User: The target is the bacterial addiction module toxin RelE, and the binder is a nanobody, with residues numbered sequentially along each chain.

Target: MQTVIETEEYLKDAKRVGLSEQERMSIVEYFARHPDAGDEIQGTGGARKVRFAGKGKGKRGGYRVITFFSGTDIPVFLLNVFAKNERIDLSQAERNELKVILGTLAAAYRRKRAR

Starting nanobody: EVQLQASGGGLVQAGGSLRLSCAASGRTSSIDIVAWFRQAPGKEREFVTAIRLKLDITSYTDSVKGRFTISRDNAKNTVYLEMNSLKPEDTAVYYCATSNTLVTLRSTYERSMDYWGQGTQVTVSS

Structure prediction before any mutation:
């Protein structure tokens, strides 16, 4: 099992889209067991998206989680969550920028482990 | 709580330069990203540039790349936007905004900003 980090933006998103505490825990457990799950977003250096069915009575129909997986030596990061109907198209420029951000994040985290 | 003061706008001829400032006060040690947005009359507010203080990364929208430079002065808790080779289409109210969290997707920047300054008008005449 791999460590999963819920970023603060992810937690804000989870509140915005109405994820329950149980749903949050289920998503964390899923990625701890399947850290490289989902479809890679091309050109981002490791961002992926995974669809989850929504629960219960809210008429939500589901949501999509954006993750960053870079290897087994650092945690998988949960970056964002969107409701099923929200658009998440990334331009080439946005993909290039995300690649720089995520590469820098991974490098910084690896330096902390080396101490 | 963070308070932001954007300043430095004005009227300038095309091809000219301006320097905008975004001064932060309050609990500034937690700021992760400072971004500039602009809104021209009758248009939606759009992302211009950002600096990520903890990752030390800058980013720019395509239309300003090479002409605008974002920088910071940590001692003054101030972020600067140097605007060169200004064009009439740069005319807008410019806003600075900050978030205390790592914001990764550009499409989420605007809704993820925790604090907003009042705008400063930039007018570029031909």
């Amino acid at each position: 099992m791999q460590t999963v980090i819920e970023t603060e933006e992810y937690l804000k998103d989870a509140k915005r889209v109405g994820l329950s505490e149980q749903e949050r825990m289920s998503i964390v457990e899923y990625f701890a067991r399947h850290p490289d799950a989902g479809d890679e977003i091309q050109g981002t250096g490791g961002a992926r998206k995974v669809r989850f069915a929504g629960k219960g009575k809210g008429k939500r129909g589901g949501y999509r989680v954006i993750t960053f997986f870079s290897g087994t030596d650092i945690p998988v990061f949960l970056l964002n969550v969107f409701a099923k109907n929200e658009r998440i198209d990334l331009s080439q420029a946005e993909r290039n920028e995300l690649k720089v951000i995520l590469g820098t994040l991974a490098a910084a985290y690896r330096r902390k482990r080396a101490r | 709580e963070v308070q932001l003061q954007a300043s430095g706008g004005g009227l300038v001829q095309a091809g000219g330069s301006l320097r905008l400032s975004c001064a932060a006060s309050g609990r500034t040690s937690s700021i992760d990203i400072v971004a500039w947005f602009r809104q021209a009359p009758g248009k939606e507010r759009e992302f211009v540039t950002a600096i990520r203080l903890k990752l030390d990364i800058t980013s720019y929208t395509d239309s300003v790349k090479g002409r605008f430079t974002i920088s910071r002065d940590n001692a003054k808790n101030t972020v600067y936007l140097e605007m060169n080779s200004l064009k009439p289409e740069d005319t807008a109210v410019y806003y600075c905004a900050t978030s205390n969290t790592l914001v990764t997707l550009r499409s989420t920047y605007e809704r993820s900003m925790d604090y907003w300054g009042q705008g400063t008008q930039v007018t570029v005449s031909s």

Model: All the structures and binding effects here are computed predictions that only experiments could confirm.

User: What does Ser112Phe, in the binder's CDR3 loop, do?

Model: Predicted binding is weaker, so the starting sequence remains the working design. Serine hydrogen-bonds to target Glu9, whereas phenylalanine lies against target Glu9, Lys12 and Asp13 without that bond. A nonpolar ring is probably a poor match for such a charged patch.

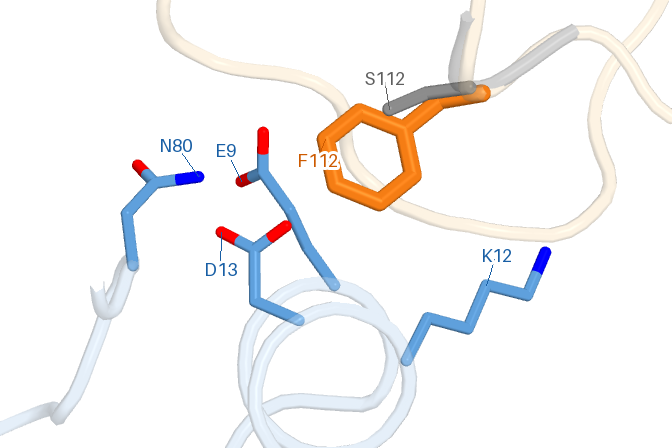
Ser112Phe, with the old side chain in gray, the new one in orange, and target Glu9, Lys12, Asp13 and Asn80 in blue. Each close-up shows one of several predicted models, with close polar atoms joined by dashes; some don't hold up in repeat predictions, and the text doesn't count them.

User: And Arg111Thr, next door?

Model: That is a much poorer predicted binder. Arginine forms a salt bridge with target Asp13 and rests against target Arg16, despite their like charges. The short, neutral threonine keeps no stable contact with the target, suggesting that reach and positive charge matter here.

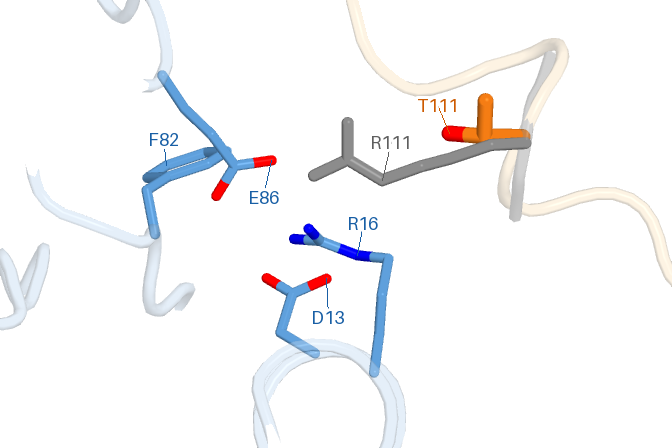
Arg111Thr near target Asp13 and Arg16.

User: How does Arg106Asn + Arg111Gln fare?

Model: Predicted binding is greatly reduced. These CDR3 arginines form salt bridges with target Glu97 and Asp13, respectively, which neutral amides cannot reproduce. The variant cannot be placed reliably on the target, so its contacts are unknown, and this step does not separate the two changes.

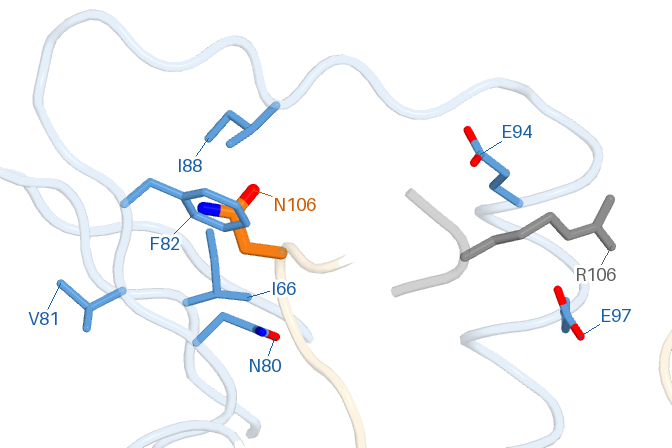
Arg106Asn, with the variant overlaid on the earlier design's pose, near target Glu94 and Glu97.

User: What about Arg106Tyr alone?

Model: It gives a poorer predicted binder. Arginine touches target Glu94 and pairs with the charge of target Glu97. Tyrosine touches both, with a backbone hydrogen bond to Glu94 and another hydrogen bond to Glu97, but these apparently do not make up for the salt bridge.

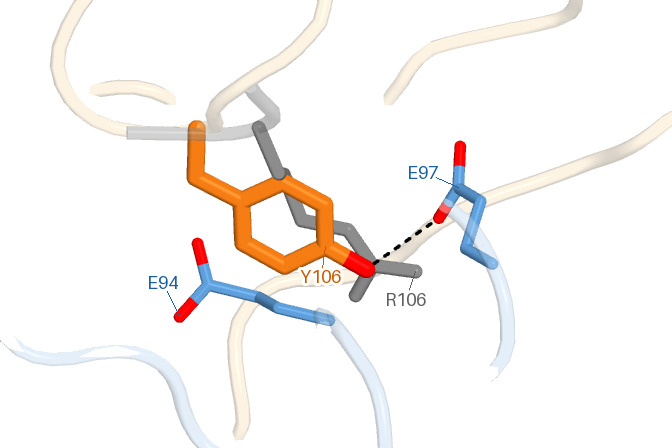
Arg106Tyr beside target Glu94 and Glu97.

User: What happens with Thr104Val in the binder's CDR3?

Model: Predicted binding is stronger, and this becomes the working design. Threonine hydrogen-bonds to target Glu9 and Asn80. Valine, similar in size but with a methyl in place of the hydroxyl, instead settles against target Leu79, Leu98 and Ile101. Covering this hydrophobic patch plausibly outweighs the lost hydrogen bonds. Nearby, binder Thr101 gains a hydrogen bond to target Glu9 as binder Thr108 loses one.

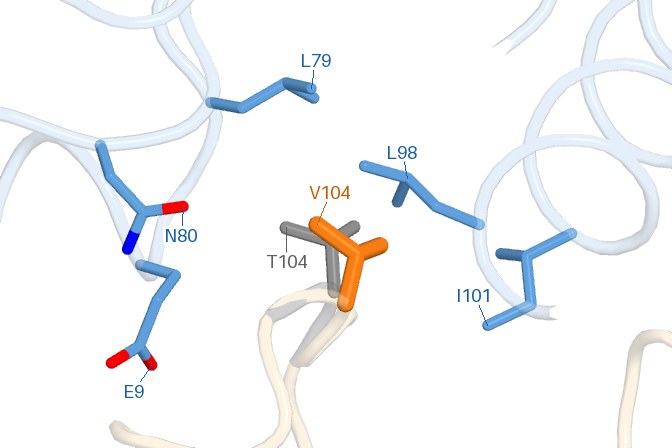
Thr104Val among target Glu9, Leu79, Asn80, Leu98 and Ile101.

User: With Val104 in place, what does the binder change Leu105Glu do?

Model: It makes predicted binding much weaker. Leucine nestles among target Asn80, Phe82, Leu90 and Leu98, a largely nonpolar group. Burying a carboxylate there is likely costly, although the variant has no dependable modelled pose to confirm this.

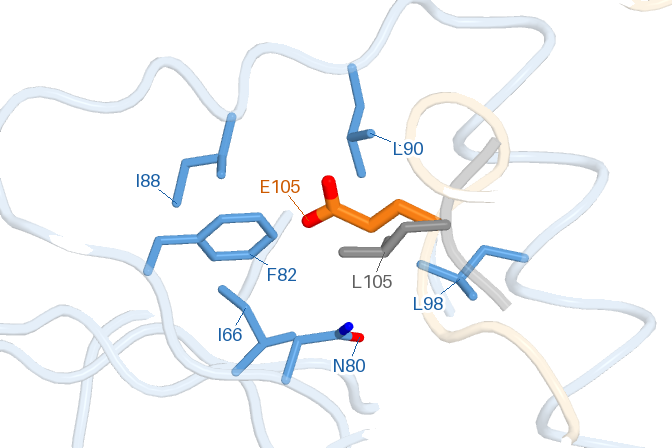
Leu105Glu, superimposed on the earlier design's pose, with target Asn80, Phe82, Leu90 and Leu98.

User: How about Arg106Ser?

Model: Predicted binding is sharply reduced. Serine hydrogen-bonds to target Glu94, but the salt bridge to target Glu97 disappears, and binder Ser59 no longer rests against that glutamate. As with tyrosine, a neutral side chain seems an inadequate partner for this acidic stretch of helix.

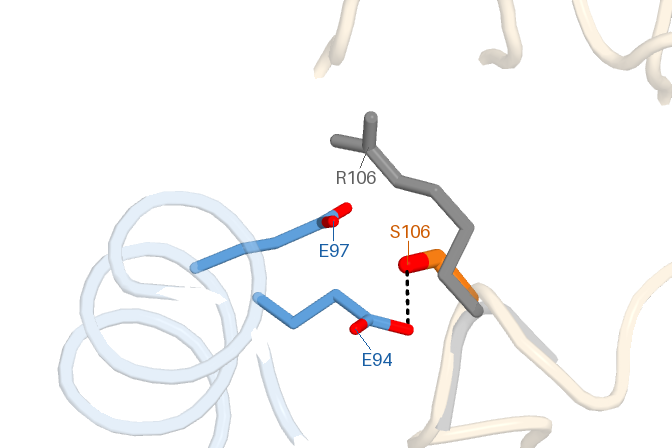
Arg106Ser with target Glu94 and Glu97.

User: What comes of Ser99Lys, near the start of CDR3?

Model: The variant is a poorer predicted binder. Serine only grazes target Lys12, while lysine forms a salt bridge with target Glu9 but brings its charge close to Lys12. Contacts also shift in CDR2, where binder Ser59 loses its hold on target Glu97. Either the repulsion or that shift could outweigh the new bridge.

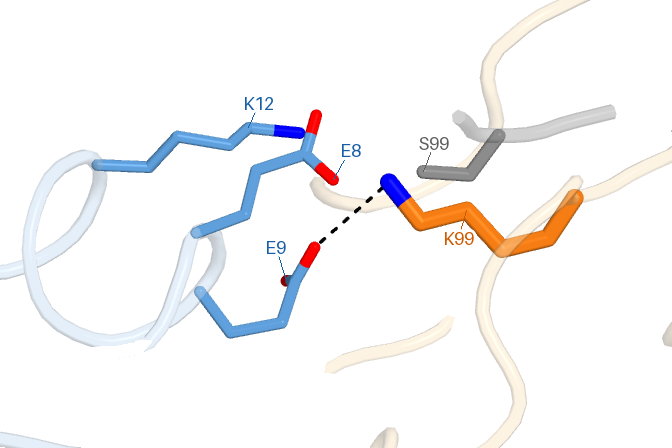
Ser99Lys near target Glu8, Glu9 and Lys12.

User: And Arg106Asn + Tyr109Leu, both in CDR3?

Model: Predicted binding is far weaker. Asparagine trades the salt bridge to target Glu97 for hydrogen bonds. Binder Tyr109 only brushes target Glu97 and Ile101, and leucine there finds no lasting contact. Binder Val103 gains hydrophobic contacts, but binder Ser59 and Thr101 lose hydrogen bonds. The missing charge fits the other results at position 106, though Tyr109Leu may also contribute.

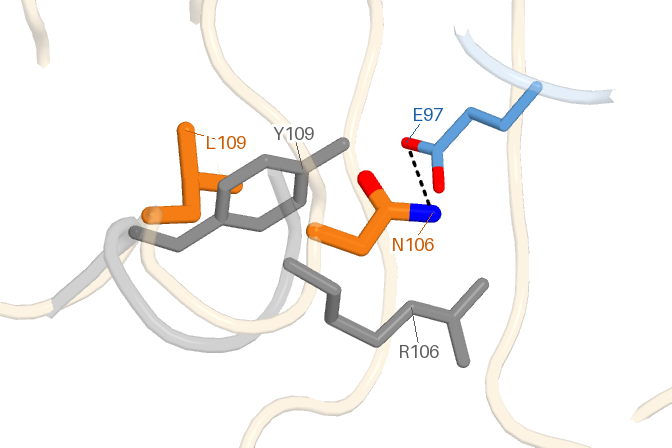
Arg106Asn + Tyr109Leu near target Glu97, with the old binder overlaid on the new pose.

User: What does Arg111Tyr do?

Model: It yields a much poorer predicted binder. Tyrosine preserves the contact with target Arg16 and removes the like-charge pairing, but loses the salt bridge to target Asp13. Taken with the threonine result, this points to the bridge as arginine's main contribution.

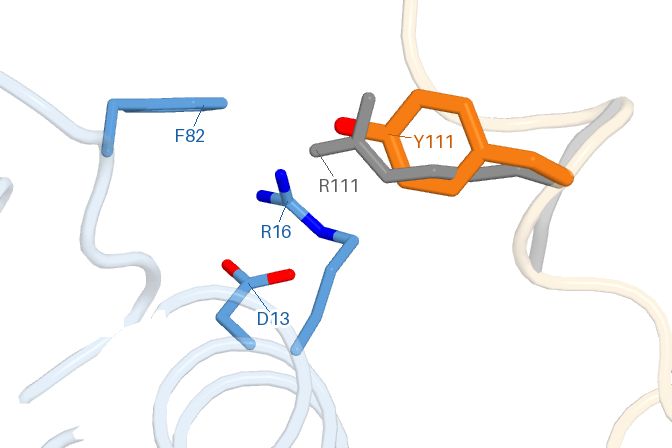
Arg111Tyr beside target Asp13, Arg16 and Phe82.

User: Over in CDR2, what about Arg52Tyr?

Model: Predicted binding is essentially unchanged, and the working design keeps Arg52. Both side chains lie against target Ile101, so this position seems to supply contact surface without needing a charge.

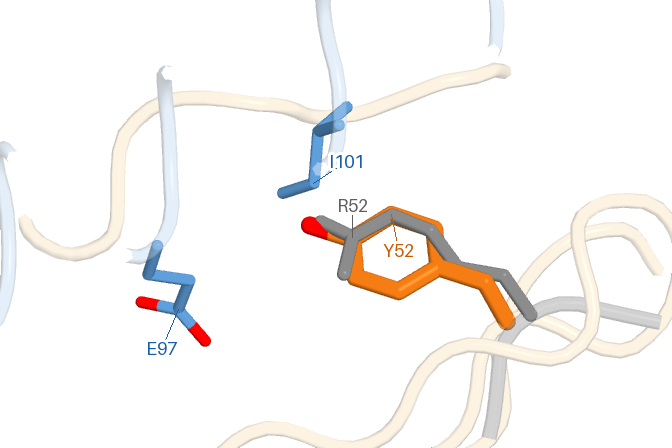
Arg52Tyr with target Glu97 and Ile101.

User: Back in CDR3, how does Thr108Asn turn out?

Model: Predicted binding is greatly reduced. Asparagine retains threonine's contact with target Phe82 and adds a hydrogen bond to target Glu9. However, binder Arg111 loses its salt bridge to target Asp13, and binder Leu102 loses contact with target Leu105. Those indirect losses may cost more than the new bond provides.

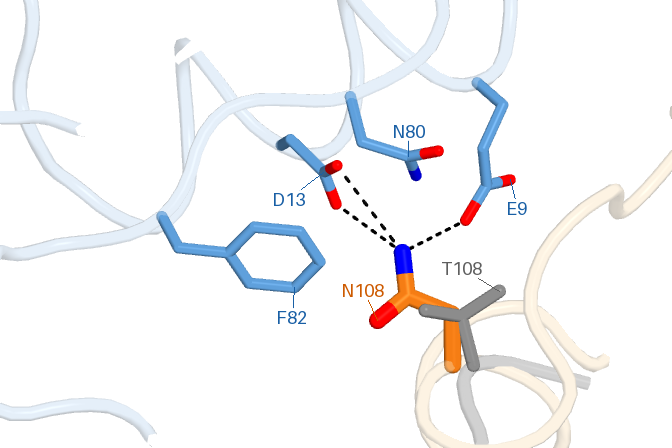
Thr108Asn among target Glu9, Asp13, Asn80 and Phe82.

User: What is the effect of Ser112Lys?

Model: This step weakens predicted binding. In place of serine's hydrogen bond to target Glu9, lysine makes salt bridges with target Glu9 and Asp13, plus backbone hydrogen bonds. Yet binder Val104 loses contact with target Ile101, and binder Thr101 switches its hydrogen bond from target Glu9 to Lys12. A long side chain may disturb how the loop sits, even when its own contacts look favorable.

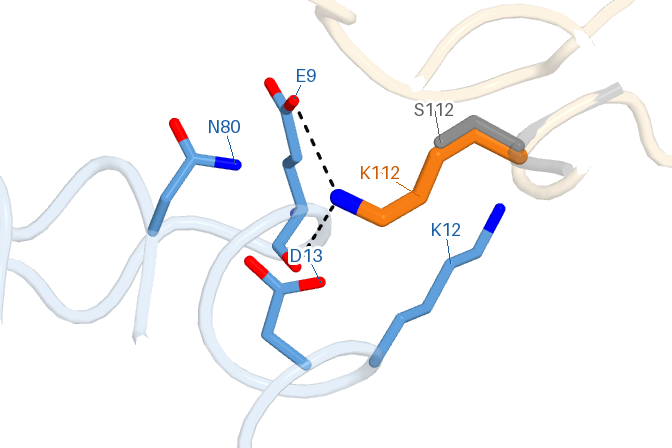
Ser112Lys near target Glu9, Lys12 and Asp13.

User: And Thr101Arg, in the same loop?

Model: Predicted binding is improved, so Arg101 joins Val104 in the working design. Threonine touches target Glu8 and hydrogen-bonds to target Glu9. Arginine keeps the Glu8 contact, forms a salt bridge with Glu9 and lies along target Lys12. The bridge and added contact appear to outweigh the nearness of that lysine's positive charge.

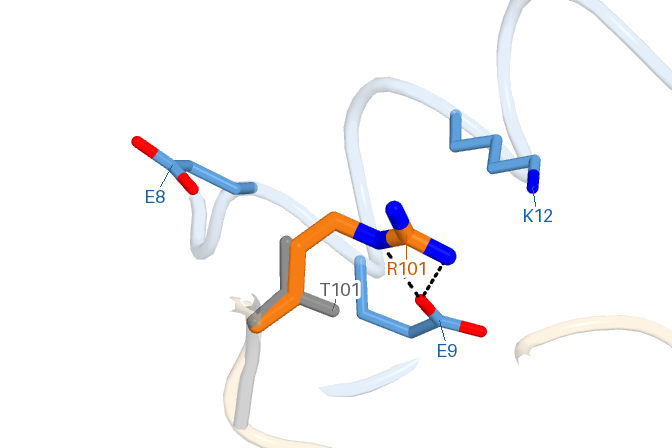
Thr101Arg beside target Glu8, Glu9 and Lys12.

User: What happens with Arg52His + Ser59Thr in CDR2?

Model: The pair makes a better predicted binder, and both changes enter the working design. Histidine touches target Ile101, as arginine does. Threonine stays against target Glu97 but lacks serine's hydrogen bond to it. These contacts do not explain the gain, and neither change can be credited alone.

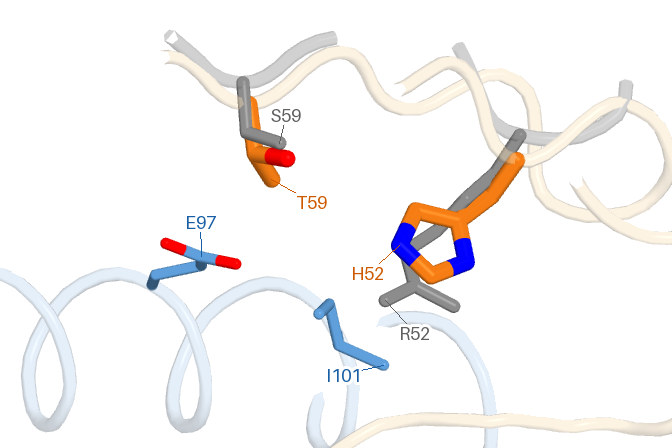
Arg52His + Ser59Thr with target Glu97 and Ile101.

User: How does Ser112Gly fare?

Model: Predicted binding is much weaker. Glycine removes the hydroxyl that bonds to target Glu9 and may make CDR3 more flexible, though no trustworthy pose emerges to show the consequences. With phenylalanine and lysine also falling short, the position seems to suit a small polar side chain.

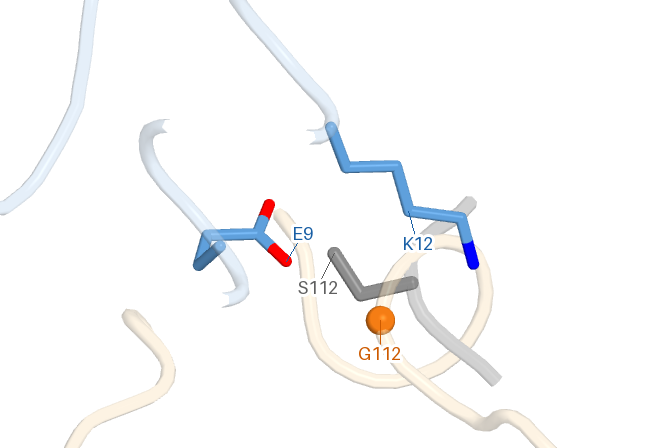
Ser112Gly near target Glu9 and Lys12.

User: What about the reversal, Arg101Thr?

Model: Predicted binding is reduced, so Arg101 stays. Threonine still touches target Glu8, but the salt bridge to target Glu9 reverts to a hydrogen bond and the contact with target Lys12 goes. Binder Leu105 regains contact with target Leu90, apparently too little to compensate. This supports arginine's value alongside the altered CDR2 as well.

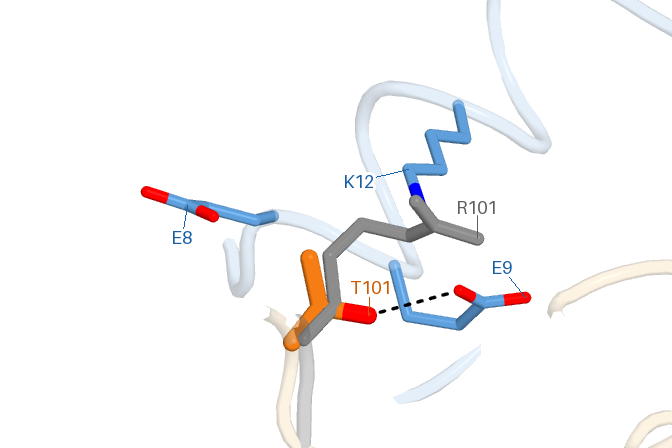
Arg101Thr with target Glu8, Glu9 and Lys12.

User: Which design is best overall?

Model: The one carrying Arg52His + Ser59Thr + Thr101Arg + Thr104Val. It is a far better predicted binder than the starting nanobody, and its interface is modelled with confidence.

Final nanobody: EVQLQASGGGLVQAGGSLRLSCAASGRTSSIDIVAWFRQAPGKEREFVTAIHLKLDITTYTDSVKGRFTISRDNAKNTVYLEMNSLKPEDTAVYYCATSNRLVVLRSTYERSMDYWGQGTQVTVSS

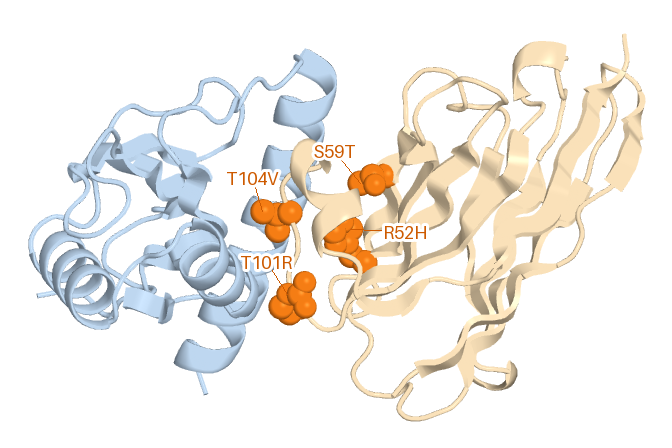
The whole final complex, with the target in pale blue, the binder in pale orange and the side chains that differ from the start as orange spheres.

User: What does this target want from a binder?

Model: The predictions favor a CDR3 with a hydrophobic center flanked by positive charges. At the center, binder Val104 meets target Leu79, Leu98 and Ile101, while binder Leu105 meets target Asn80, Phe82 and Leu98. Around them, binder Arg101, Arg106 and Arg111 pair with target Glu9, Glu97 and Asp13, respectively. Small side chains suit binder Thr108, against target Phe82, and binder Ser112, hydrogen-bonded to target Glu9.

In CDR2, His52 and Thr59 are favored as a pair. Binder Leu55 and Ile57 cover the target helix around Thr104, binder Leu102 touches target Leu105, and binder Asp114 pairs with target Lys12, though no step tests these positions.

The predictions argue against neutralizing the three CDR3 arginines, putting an acid at binder position 105, lengthening the side chain at 99 or 108 as tried here, and making 112 either bulky or glycine. An added hydrogen bond or salt bridge is no guarantee of stronger predicted binding, especially when existing contacts give way elsewhere.